Substitutions in a nanobody against an Actinomycetospora anti-anti-sigma regulatory factor

Target, the anti-anti-sigma regulatory factor (possibly one domain of it): MDVEATPAEAVETGNLEQRRRVATAEAVDEALAGARSGRPVVAVRRFGEGALVVALGGHVDHATVRHVEAVLRNLHHLASRHLVVDLTAVRRCDVGLARVLGHARIRCLVDDAAVTVQNLPDELRGEYGHQIGRPASTP

Starting nanobody, numbered sequentially along the chain: EVQLVESGGGLVQPGGSLRLSCVGSGRSLSTYATGWYRQAPGQEPEFLARIRTSGKIKYADSVKGRFTISRDLAKSTVYLQMDYLKPEDTAVYYCNALNVRTASEAWGQGTQVTVSS

Here is the predicted structure of the unmutated complex.
């Protein structure tokens, strides 16, 4: 499911009328700026061929985590080479996000796609490592 | 949790062949995407090949045409046939298993392959 270049609130709904593929970099930046108020934001941007950027912001509660899970599963085909999950604008997040990120990482590894999680909150660091193995335990 | 044990490594001359085996125990490999990596001293691990749960196969460009991955689910075994070996193929070879549903990743202990005159 692609996300169109619209304000963050429209991106959160996944509304087909608002979709023109994925958000532009400018629309993503505007959506993330709005997340400073704590409003949950899920913004999706494609970058080049086979790269997908998913940016989260605000208060990523349990309901938002479920939405993120669906986005990552449904748009996995767009991350054929690289998935970037950008958590820079996250104010608070439900610990369940770590499990969602772990599953997304394994899906990418099955396809030999790179995965990058930017600015992982400290409170998720241990749980995320548990879900996908230890960050430094790979041979 | 699945446990993986590799075997079949050894010393071989350039141009030779080896077949690596990876036996899984504890769980059926049918729910795992299984594959092979290698690591030479001082280098990062390199992906070589993977069989997805569907049976679809992917190879790294560096070994396509020389290496063949296969599996025998009844024997809980994944194989890597390596032909036309070069000194650059010298590395420790690791078997790897991934389960997307449980977000789990398992590795074997590795088996040394040395290609030298």
């Amino acid at each position: 499911m692609d996300v169109e270049a619209t304000p963050a609130e429209a991106v959160e709904t996944g509304n087909l009328e608002q979709r023109r593929r994925v958000a532009t970099a400018e629309a993503v930046d505007e959506a993330l700026a709005g997340a400073r108020s704590g409003r949950p934001v899920v913004a999706v941007r494609r970058f080049g061929e086979g790269a997908l950027v998913v940016a989260l912001g605000g208060h990523v509660d349990h309901a938002t985590v479920r939405h993120v899970e669906a986005v990552l599963r449904n748009l996995h085909h767009l991350a054929s080479r690289h998935l970037v999950v950008d958590l820079t604008a996250v104010r608070r997040c439900d610990v369940g996000l770590a499990r969602v990120l772990g599953h997304a990482r394994i899906r990418c590894l099955v396809d030999d796609a790179a995965v990058t999680v930017q600015n992982l909150p400290d409170e998720l660091r241990g749980e995320y490592g548990h879900q996908i193995g230890r960050p430094a335990s790979t041979p | 949790e699945v446990q993986l044990v590799e075997s079949g490594g050894g010393l071989v001359q350039p141009g030779g062949s080896l077949r690596l085996s990876c036996v899984g125990s504890g769980r059926s490999l049918s729910t795992y995407a299984t594959g092979w990596y290698r690591q030479a001293p001082g280098q990062e691990p390199e992906f070589l090949a993977r069989i997805r749960t569907s049976g679809k196969i992917k190879y790294a460009d560096s070994v396509k045409g020389r290496f063949t991955i296969s599996r025998d689910l009844a024997k809980s075994t994944v194989y890597l046939q390596m032909d036309y070996l070069k000194p650059e193929d010298t590395a420790v070879y690791y078997c790897n298993a991934l389960n997307v549903r449980t977000a789990s990743e398992a590795w074997g202990q590795g088996t040394q392959v040395t290609v030298s005159s």

All structures and outcomes here are computed predictions, and none has been measured in a laboratory.

Step 1. Evaluate p.Lys58Arg + p.Thr102Gln + p.Ala103His against the starting parent sequence: better binder, worse binder, or equivalent? Result: A worse binder, as predicted, so the parent stays. In CDR2, Arg58 forms a salt bridge with target Asp112 but lacks the lysine's hydrogen bond to the backbone of target Asp111. In CDR3, Gln102 makes no steady contact, and the new histidine touches target His103 just as alanine does. Binder Ala33 and Arg50 lose contact with target Val110, which may outweigh the new polar bonds.

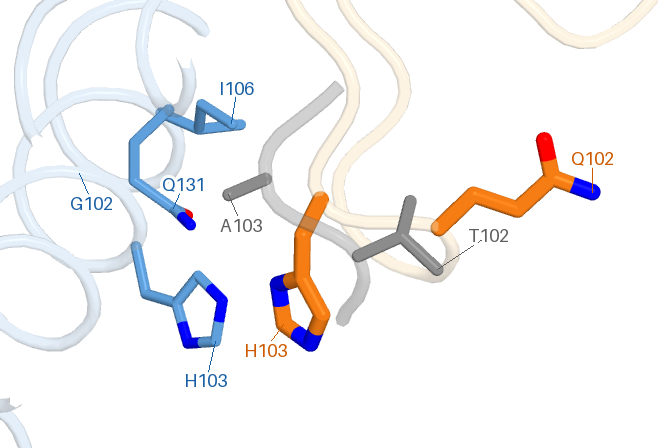
Close-up of p.Ala103His and p.Thr102Gln near target His103 and Ile106, with old side chains gray, new ones orange and target residues blue. Dashes in these pictures mark polar contacts in a single prediction; the text follows the consensus of the predictions, so the two can differ.

Step 2. With p.Val100Ile + p.Ala103Met, is binding to the target tightened or loosened? Result: Tightened, by the look of the model, and both CDR3 substitutions carry forward. Ile100 keeps valine's contact with target Arg107 but loses those with target His103 and Ile106. Met103 spans those same helical residues, where alanine reaches only His103, and binder Glu105 settles against target Arg105, Ile106 and Ile132. A flexible, nonpolar methionine plausibly fills this surface better, although some contact with target Val110 is lost.

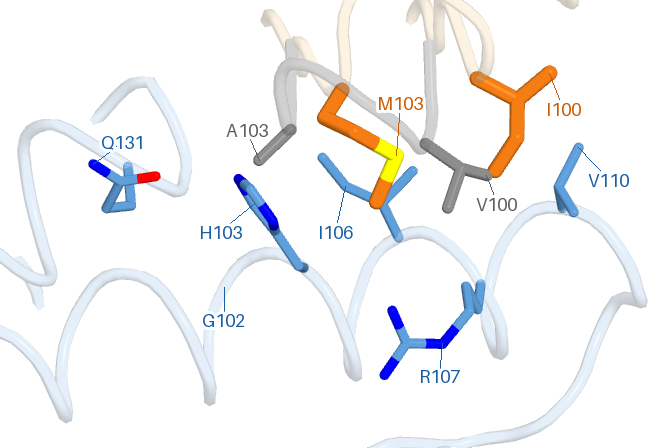
Close-up of p.Val100Ile and p.Ala103Met with target His103, Ile106, Arg107 and Val110.

Step 3. True or false: the p.Arg52Asp + p.Glu105Asp variant would outperform the parent sequence in binding the target. Result: False, it is predicted to underperform badly and is dropped. No reliable complex emerges. In the parent, CDR2 Arg52 pairs with target Asp111, and CDR3 Glu105 with target Arg105. Asp52 would face a like charge, while Asp105 keeps its charge but has less reach. Either could be responsible.

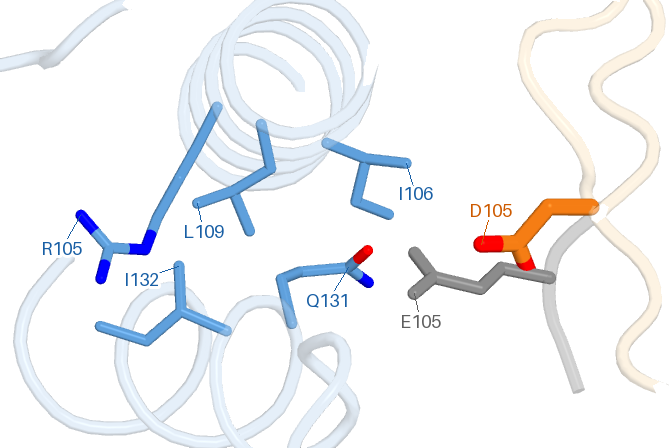
Close-up of p.Glu105Asp with target Arg105, Ile106 and Ile132.

Step 4. Would swapping the parent sequence for the p.Leu98Met + p.Met103Phe + p.Glu105Tyr variant improve our hit against the target? Result: No, a large predicted setback, and the parent stays. The variant cannot be placed with confidence. In the parent's CDR3, Leu98 rests on target Leu109 and Val110, and Met103 on target His103 and Ile106. The replacements are still hydrophobic but differ in shape, and Tyr105 cannot form a salt bridge with target Arg105.

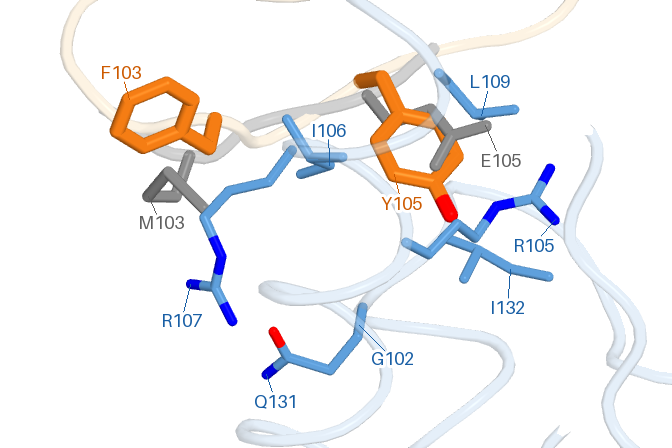
Close-up of p.Glu105Tyr and p.Met103Phe with target Arg105, Ile106 and Ile132.

Step 5. Is the p.Leu98Ile + p.Ile100Val + p.Ser104Ile variant a stronger binder than the parent sequence? Result: No, it is predicted to be far weaker and is set aside. Its binding mode is unresolved. Val100 restores the starting residue beside target Arg107, so suspicion falls more on the other CDR3 changes. Ile98 branches closer to the backbone than leucine and may fit target Leu109 and Val110 poorly, while Ile104 adds bulk where serine only grazes target Ile106.

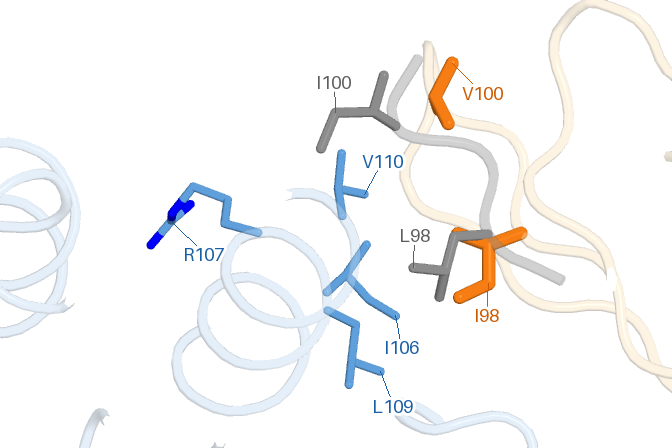
Close-up of p.Leu98Ile and p.Ile100Val with target Ile106, Arg107, Leu109 and Val110.

Step 6. Is p.Arg52Lys + p.Lys58His a neutral change as far as binding goes? Result: No, it is predicted to be beneficial, and both substitutions join the parent sequence. Where Arg52 pairs with target Asp111, Lys52 pairs with Asp112. His58 stays against that aspartate but gives up lysine's salt bridge, so CDR2 appears to hand the pairing from one position to another. Binder Arg50 also gains a hydrogen bond to the backbone of target Leu109, and framework Trp107 meets target Gly133.

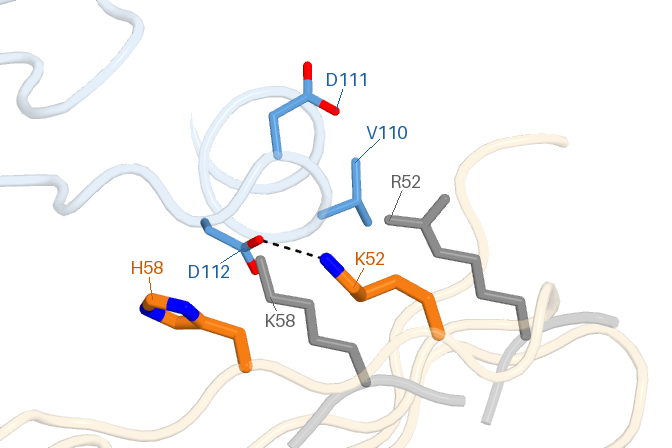
Close-up of p.Arg52Lys and p.Lys58His with target Val110, Asp111 and Asp112.

Step 7. Evaluate p.Ala33Tyr + p.Leu98Ile + p.Ile100Met: better binder, worse binder, or equivalent? Result: A much worse binder in the prediction, so none is kept. Locally the changes look reasonable. CDR1 Tyr33 covers target Val110, which alanine hardly reaches; Ile98 retains target Leu109 and Val110; and Met100 moves from target Arg107 to Ile106 and Val110. However, binder Lys52 loses its salt bridge to target Asp112, and binder Glu105 and Trp107 lose hold of target Ile132. The altered core may disturb both flanks.

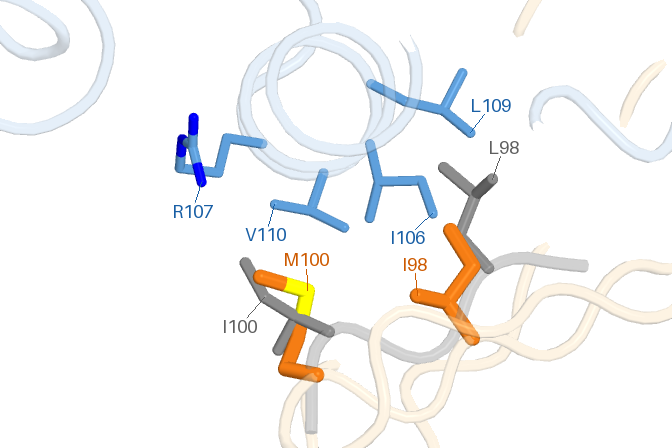
Close-up of p.Ile100Met and p.Leu98Ile with target Ile106, Arg107, Leu109 and Val110.

Step 8. With p.Ala33Met + p.Arg50Phe + p.Glu105Phe, is binding to the target tightened or loosened? Result: Greatly loosened, going by the prediction, and the parent stands. No trustworthy arrangement is found. Met33 adds bulk near target Val110, and the phenylalanines remove polar links: CDR2 Arg50 to the backbone of target Leu109, and Glu105 to target Arg105. Extra hydrophobic surface apparently does not replace those bonds.

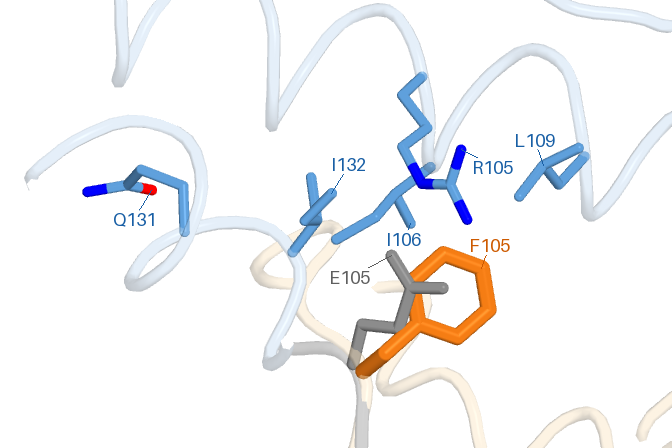
Close-up of p.Glu105Phe with target Arg105, Ile106 and Ile132.

Step 9. True or false: the p.Lys52Asn + p.Ile100Leu + p.Ser104Lys variant would outperform the parent sequence in binding the target. Result: False, it is expected to fall far short and is discarded. The model gives no dependable complex. Neutral Asn52 cannot keep the salt bridge to target Asp112, a plausible cost. Leu100 reshapes the side chain beside target Arg107, and Lys104 puts a charge near nonpolar target Ile106, but their effects cannot be separated.

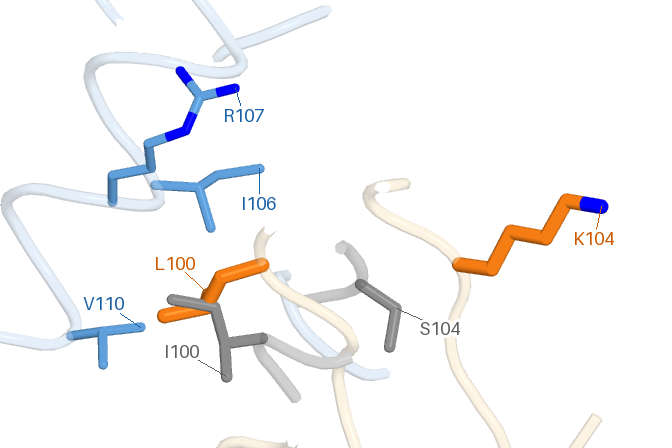
Close-up of p.Ile100Leu and p.Ser104Lys with target Ile106, Arg107 and Val110.

Step 10. Would swapping the parent sequence for the p.Ser104Thr + p.Glu105Tyr variant improve our hit against the target? Result: No, a major setback is predicted, and the parent stays. The docking becomes uncertain. Thr104 adds only a methyl group at a marginal contact with target Ile106. Tyr105 is the likelier cause, since it replaces a glutamate that both pairs with target Arg105 and leans on target Ile132.

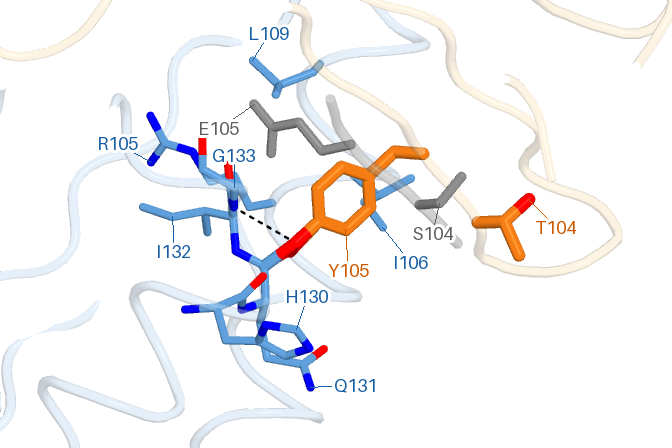
Close-up of p.Glu105Tyr and p.Ser104Thr with target Arg105, Ile106 and Ile132.

Step 11. Is the p.Lys52Tyr + p.Met103Trp variant a stronger binder than the parent sequence? Result: No, much weaker by prediction, and it is not kept. The variant has no well-defined placement. Tyr52 removes the positive charge facing target Asp112. Trp103 puts a broad, rigid ring system where methionine can bend along target His103 and Ile106. Lost charge and poor fit are both credible explanations.

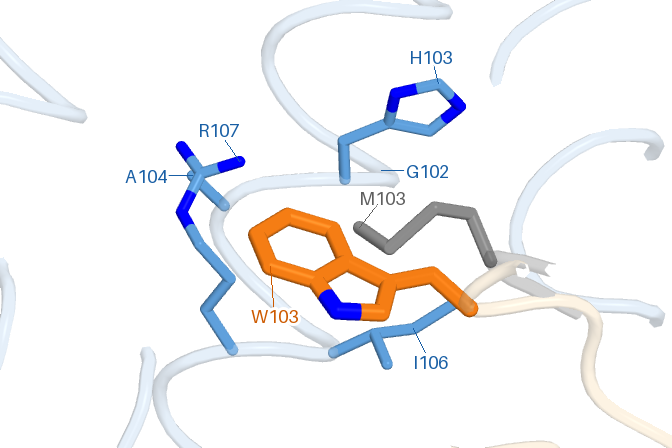
Close-up of p.Met103Trp with target Gly102, His103 and Ile106.

Step 12. Is p.Ile100Leu + p.Met103Trp + p.Ser104Asp a neutral change as far as binding goes? Result: No, it is predicted to be severely detrimental, and the parent is unchanged. Again no convincing complex forms, this time with the parent's charged residues all present. Trp103 may crowd target His103 and Ile106. Still, Leu100 near target Arg107 and a new charge at Asp104, near target Ile106, could share the blame.

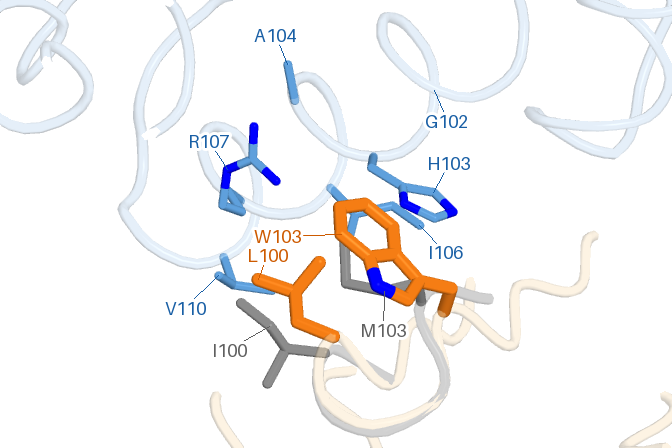
Close-up of p.Met103Trp and p.Ile100Leu with target His103, Ile106, Arg107 and Val110.

Step 13. Evaluate p.Arg50Ile + p.Ser104Ala + p.Glu105Arg: better binder, worse binder, or equivalent? Result: A far worse predicted binder, so it is dropped. Its position on the target is unsettled. The side chain of Ile50 cannot donate arginine's hydrogen bond to the backbone of target Leu109, and the new arginine at 105 would repel target Arg105. Both seem more serious than trimming Ser104, which only brushes target Ile106.

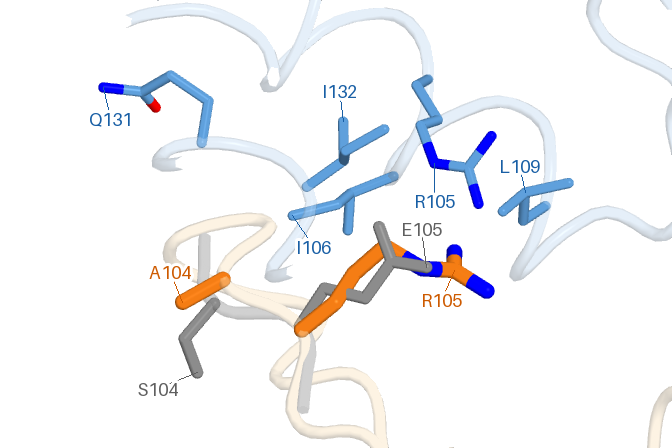
Close-up of p.Glu105Arg and p.Ser104Ala with target Arg105, Ile106 and Ile132.

Step 14. With p.Ala33Tyr + p.Ile100Met + p.Thr102Ser, is binding to the target tightened or loosened? Result: Tightened, according to the model, and all three carry forward. Tyr33 turns a faint contact with target Val110 into a steady one, and Met100 leaves target Arg107 for the same valine, plausibly enclosing its nonpolar side chain. Position 102 has no lasting contact before or after. Step 7 shares the first two substitutions, which points to Ile98 as the problem there, though an indirect benefit from Ser102 remains possible.

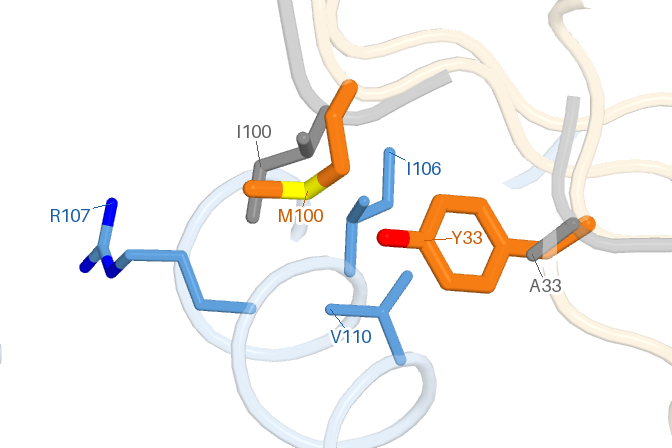
Close-up of p.Ile100Met and p.Ala33Tyr with target Ile106, Arg107 and Val110.

Step 15. True or false: the p.Tyr33Phe + p.His58Lys variant would outperform the parent sequence in binding the target. Result: False, it is predicted to do far worse, and the parent stays. Phe33 keeps tyrosine's contact with target Val110. Lys58 and binder Arg50 both gain salt bridges to target Asp112, but Lys52 loses its own, and binder Trp107 parts from target Gly133. Which residue pairs with Asp112 may matter more than adding charge, although the missing tyrosine hydroxyl could also contribute.

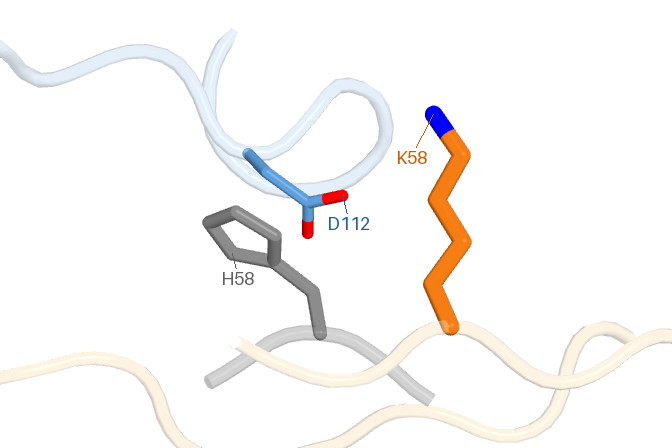
Close-up of p.His58Lys with target Asp112.

Step 16. Would swapping the parent sequence for the p.Lys52Leu + p.Glu105Asp variant improve our hit against the target? Result: No, the prediction is a large setback, and neither is kept. The complex cannot be modelled reliably. Leu52 has no charge to offer target Asp112, and Asp105 may be too short to reach target Arg105 and Ile132 as glutamate does. As in step 3, both salt bridges are put at risk together.

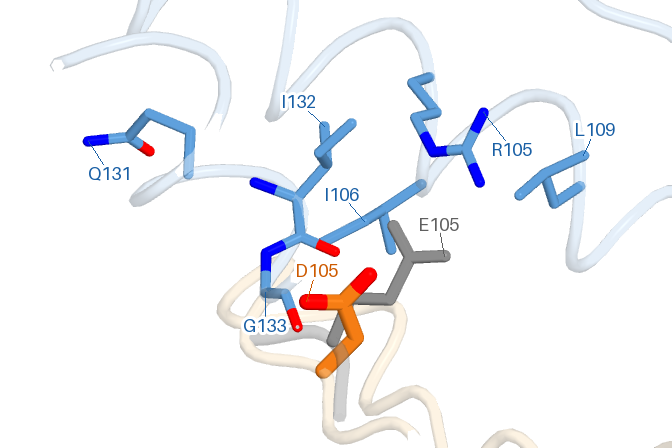
Close-up of p.Glu105Asp with target Arg105, Ile106 and Ile132.

Step 17. Is the p.Thr34Met + p.Asn99Ser + p.Ser104Thr variant a stronger binder than the parent sequence? Result: Yes, it is predicted to be stronger and becomes the parent. CDR1 position 34 makes no steady target contact with either side chain. In CDR3, Ser99 newly grazes target Ile106, and Thr104 touches it as lightly as serine does. These contacts do not explain the gain, which might come from loop shape. Threonine's acceptance here supports blaming Tyr105 in step 10.

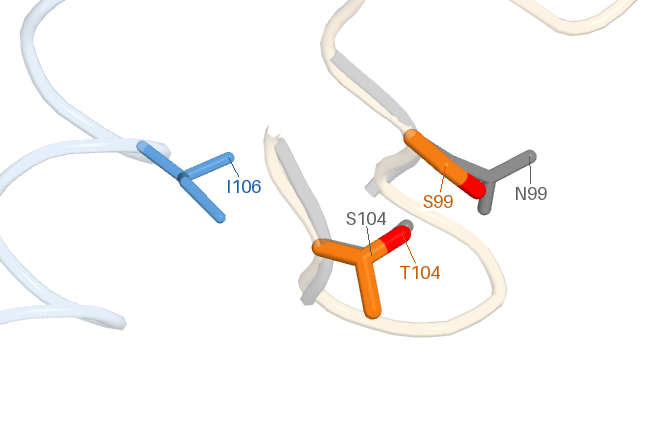
Close-up of p.Ser104Thr and p.Asn99Ser with target Ile106.

Step 18. Is p.Tyr33Trp + p.Leu98Ser a neutral change as far as binding goes? Result: No, it is predicted to be highly detrimental and is discarded. No credible binding mode remains. Leu98 sits against target Ile106, Leu109 and Val110, and a small, polar serine would probably leave that hydrophobic patch poorly covered. Trp33 may also be too large for tyrosine's place beside target Val110.

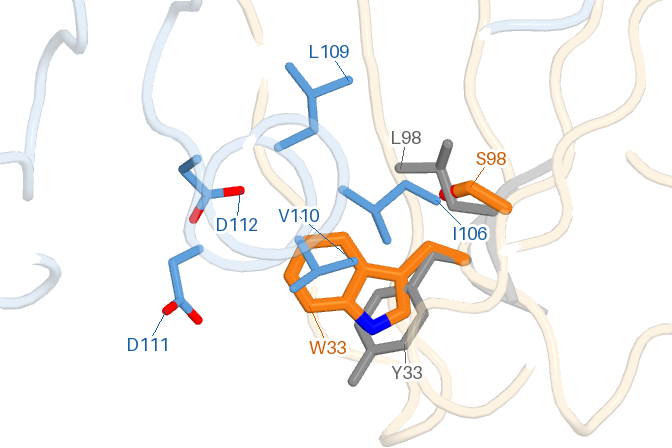
Close-up of p.Tyr33Trp and p.Leu98Ser with target Ile106, Leu109 and Val110.

The best design overall comes from step 17 and includes the substitutions from steps 2, 6 and 14. It is predicted to bind far better than the starting nanobody, with a confidently modelled interface.

Final sequence: EVQLVESGGGLVQPGGSLRLSCVGSGRSLSTYYMGWYRQAPGQEPEFLARIKTSGKIHYADSVKGRFTISRDLAKSTVYLQMDYLKPEDTAVYYCNALSMRSMTEAWGQGTQVTVSS

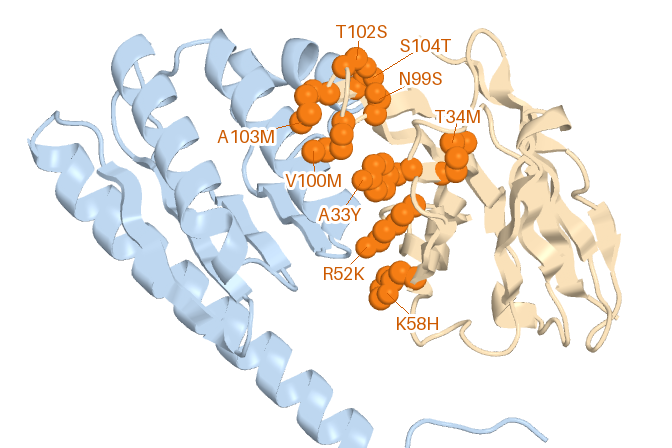
The whole final complex, with the target pale blue, the binder pale orange and side chains that differ from the start shown as orange spheres.

On this target, the predictions favor a hydrophobic center with well-placed charges on either side. The helical patch of target Ile106, Leu109 and Val110 is covered by binder Leu98, with Tyr33 and Met100 against Val110 and Met103 along target His103 and Ile106. On one flank, binder Lys52 pairs with target Asp112 and hydrogen-bonds to the backbone of Val110, His58 rests against Asp112, and Arg50 bonds to the backbone of target Leu109. On the other, binder Glu105 pairs with target Arg105 and touches Ile132. The framework extends the interface along the target's loop, with binder Trp107 at Ile132 to Arg134, Pro45 at Arg134 and Glu44 at Ser137.

The predictions favor keeping leucine at binder position 98, glutamate at 105, arginine at 50 and a positive charge at 52, with histidine rather than lysine or arginine at 58. They favor flexible methionine over aromatic rings at 103, and a small polar side chain over a bulky or charged one at 104. Every variant that replaces Leu98, Glu105 or Arg50, or removes the positive charge at 52, fares far worse, even with swaps as mild as leucine to isoleucine or glutamate to aspartate. Because substitutions always come in groups, each of these preferences is an inference from recurring patterns.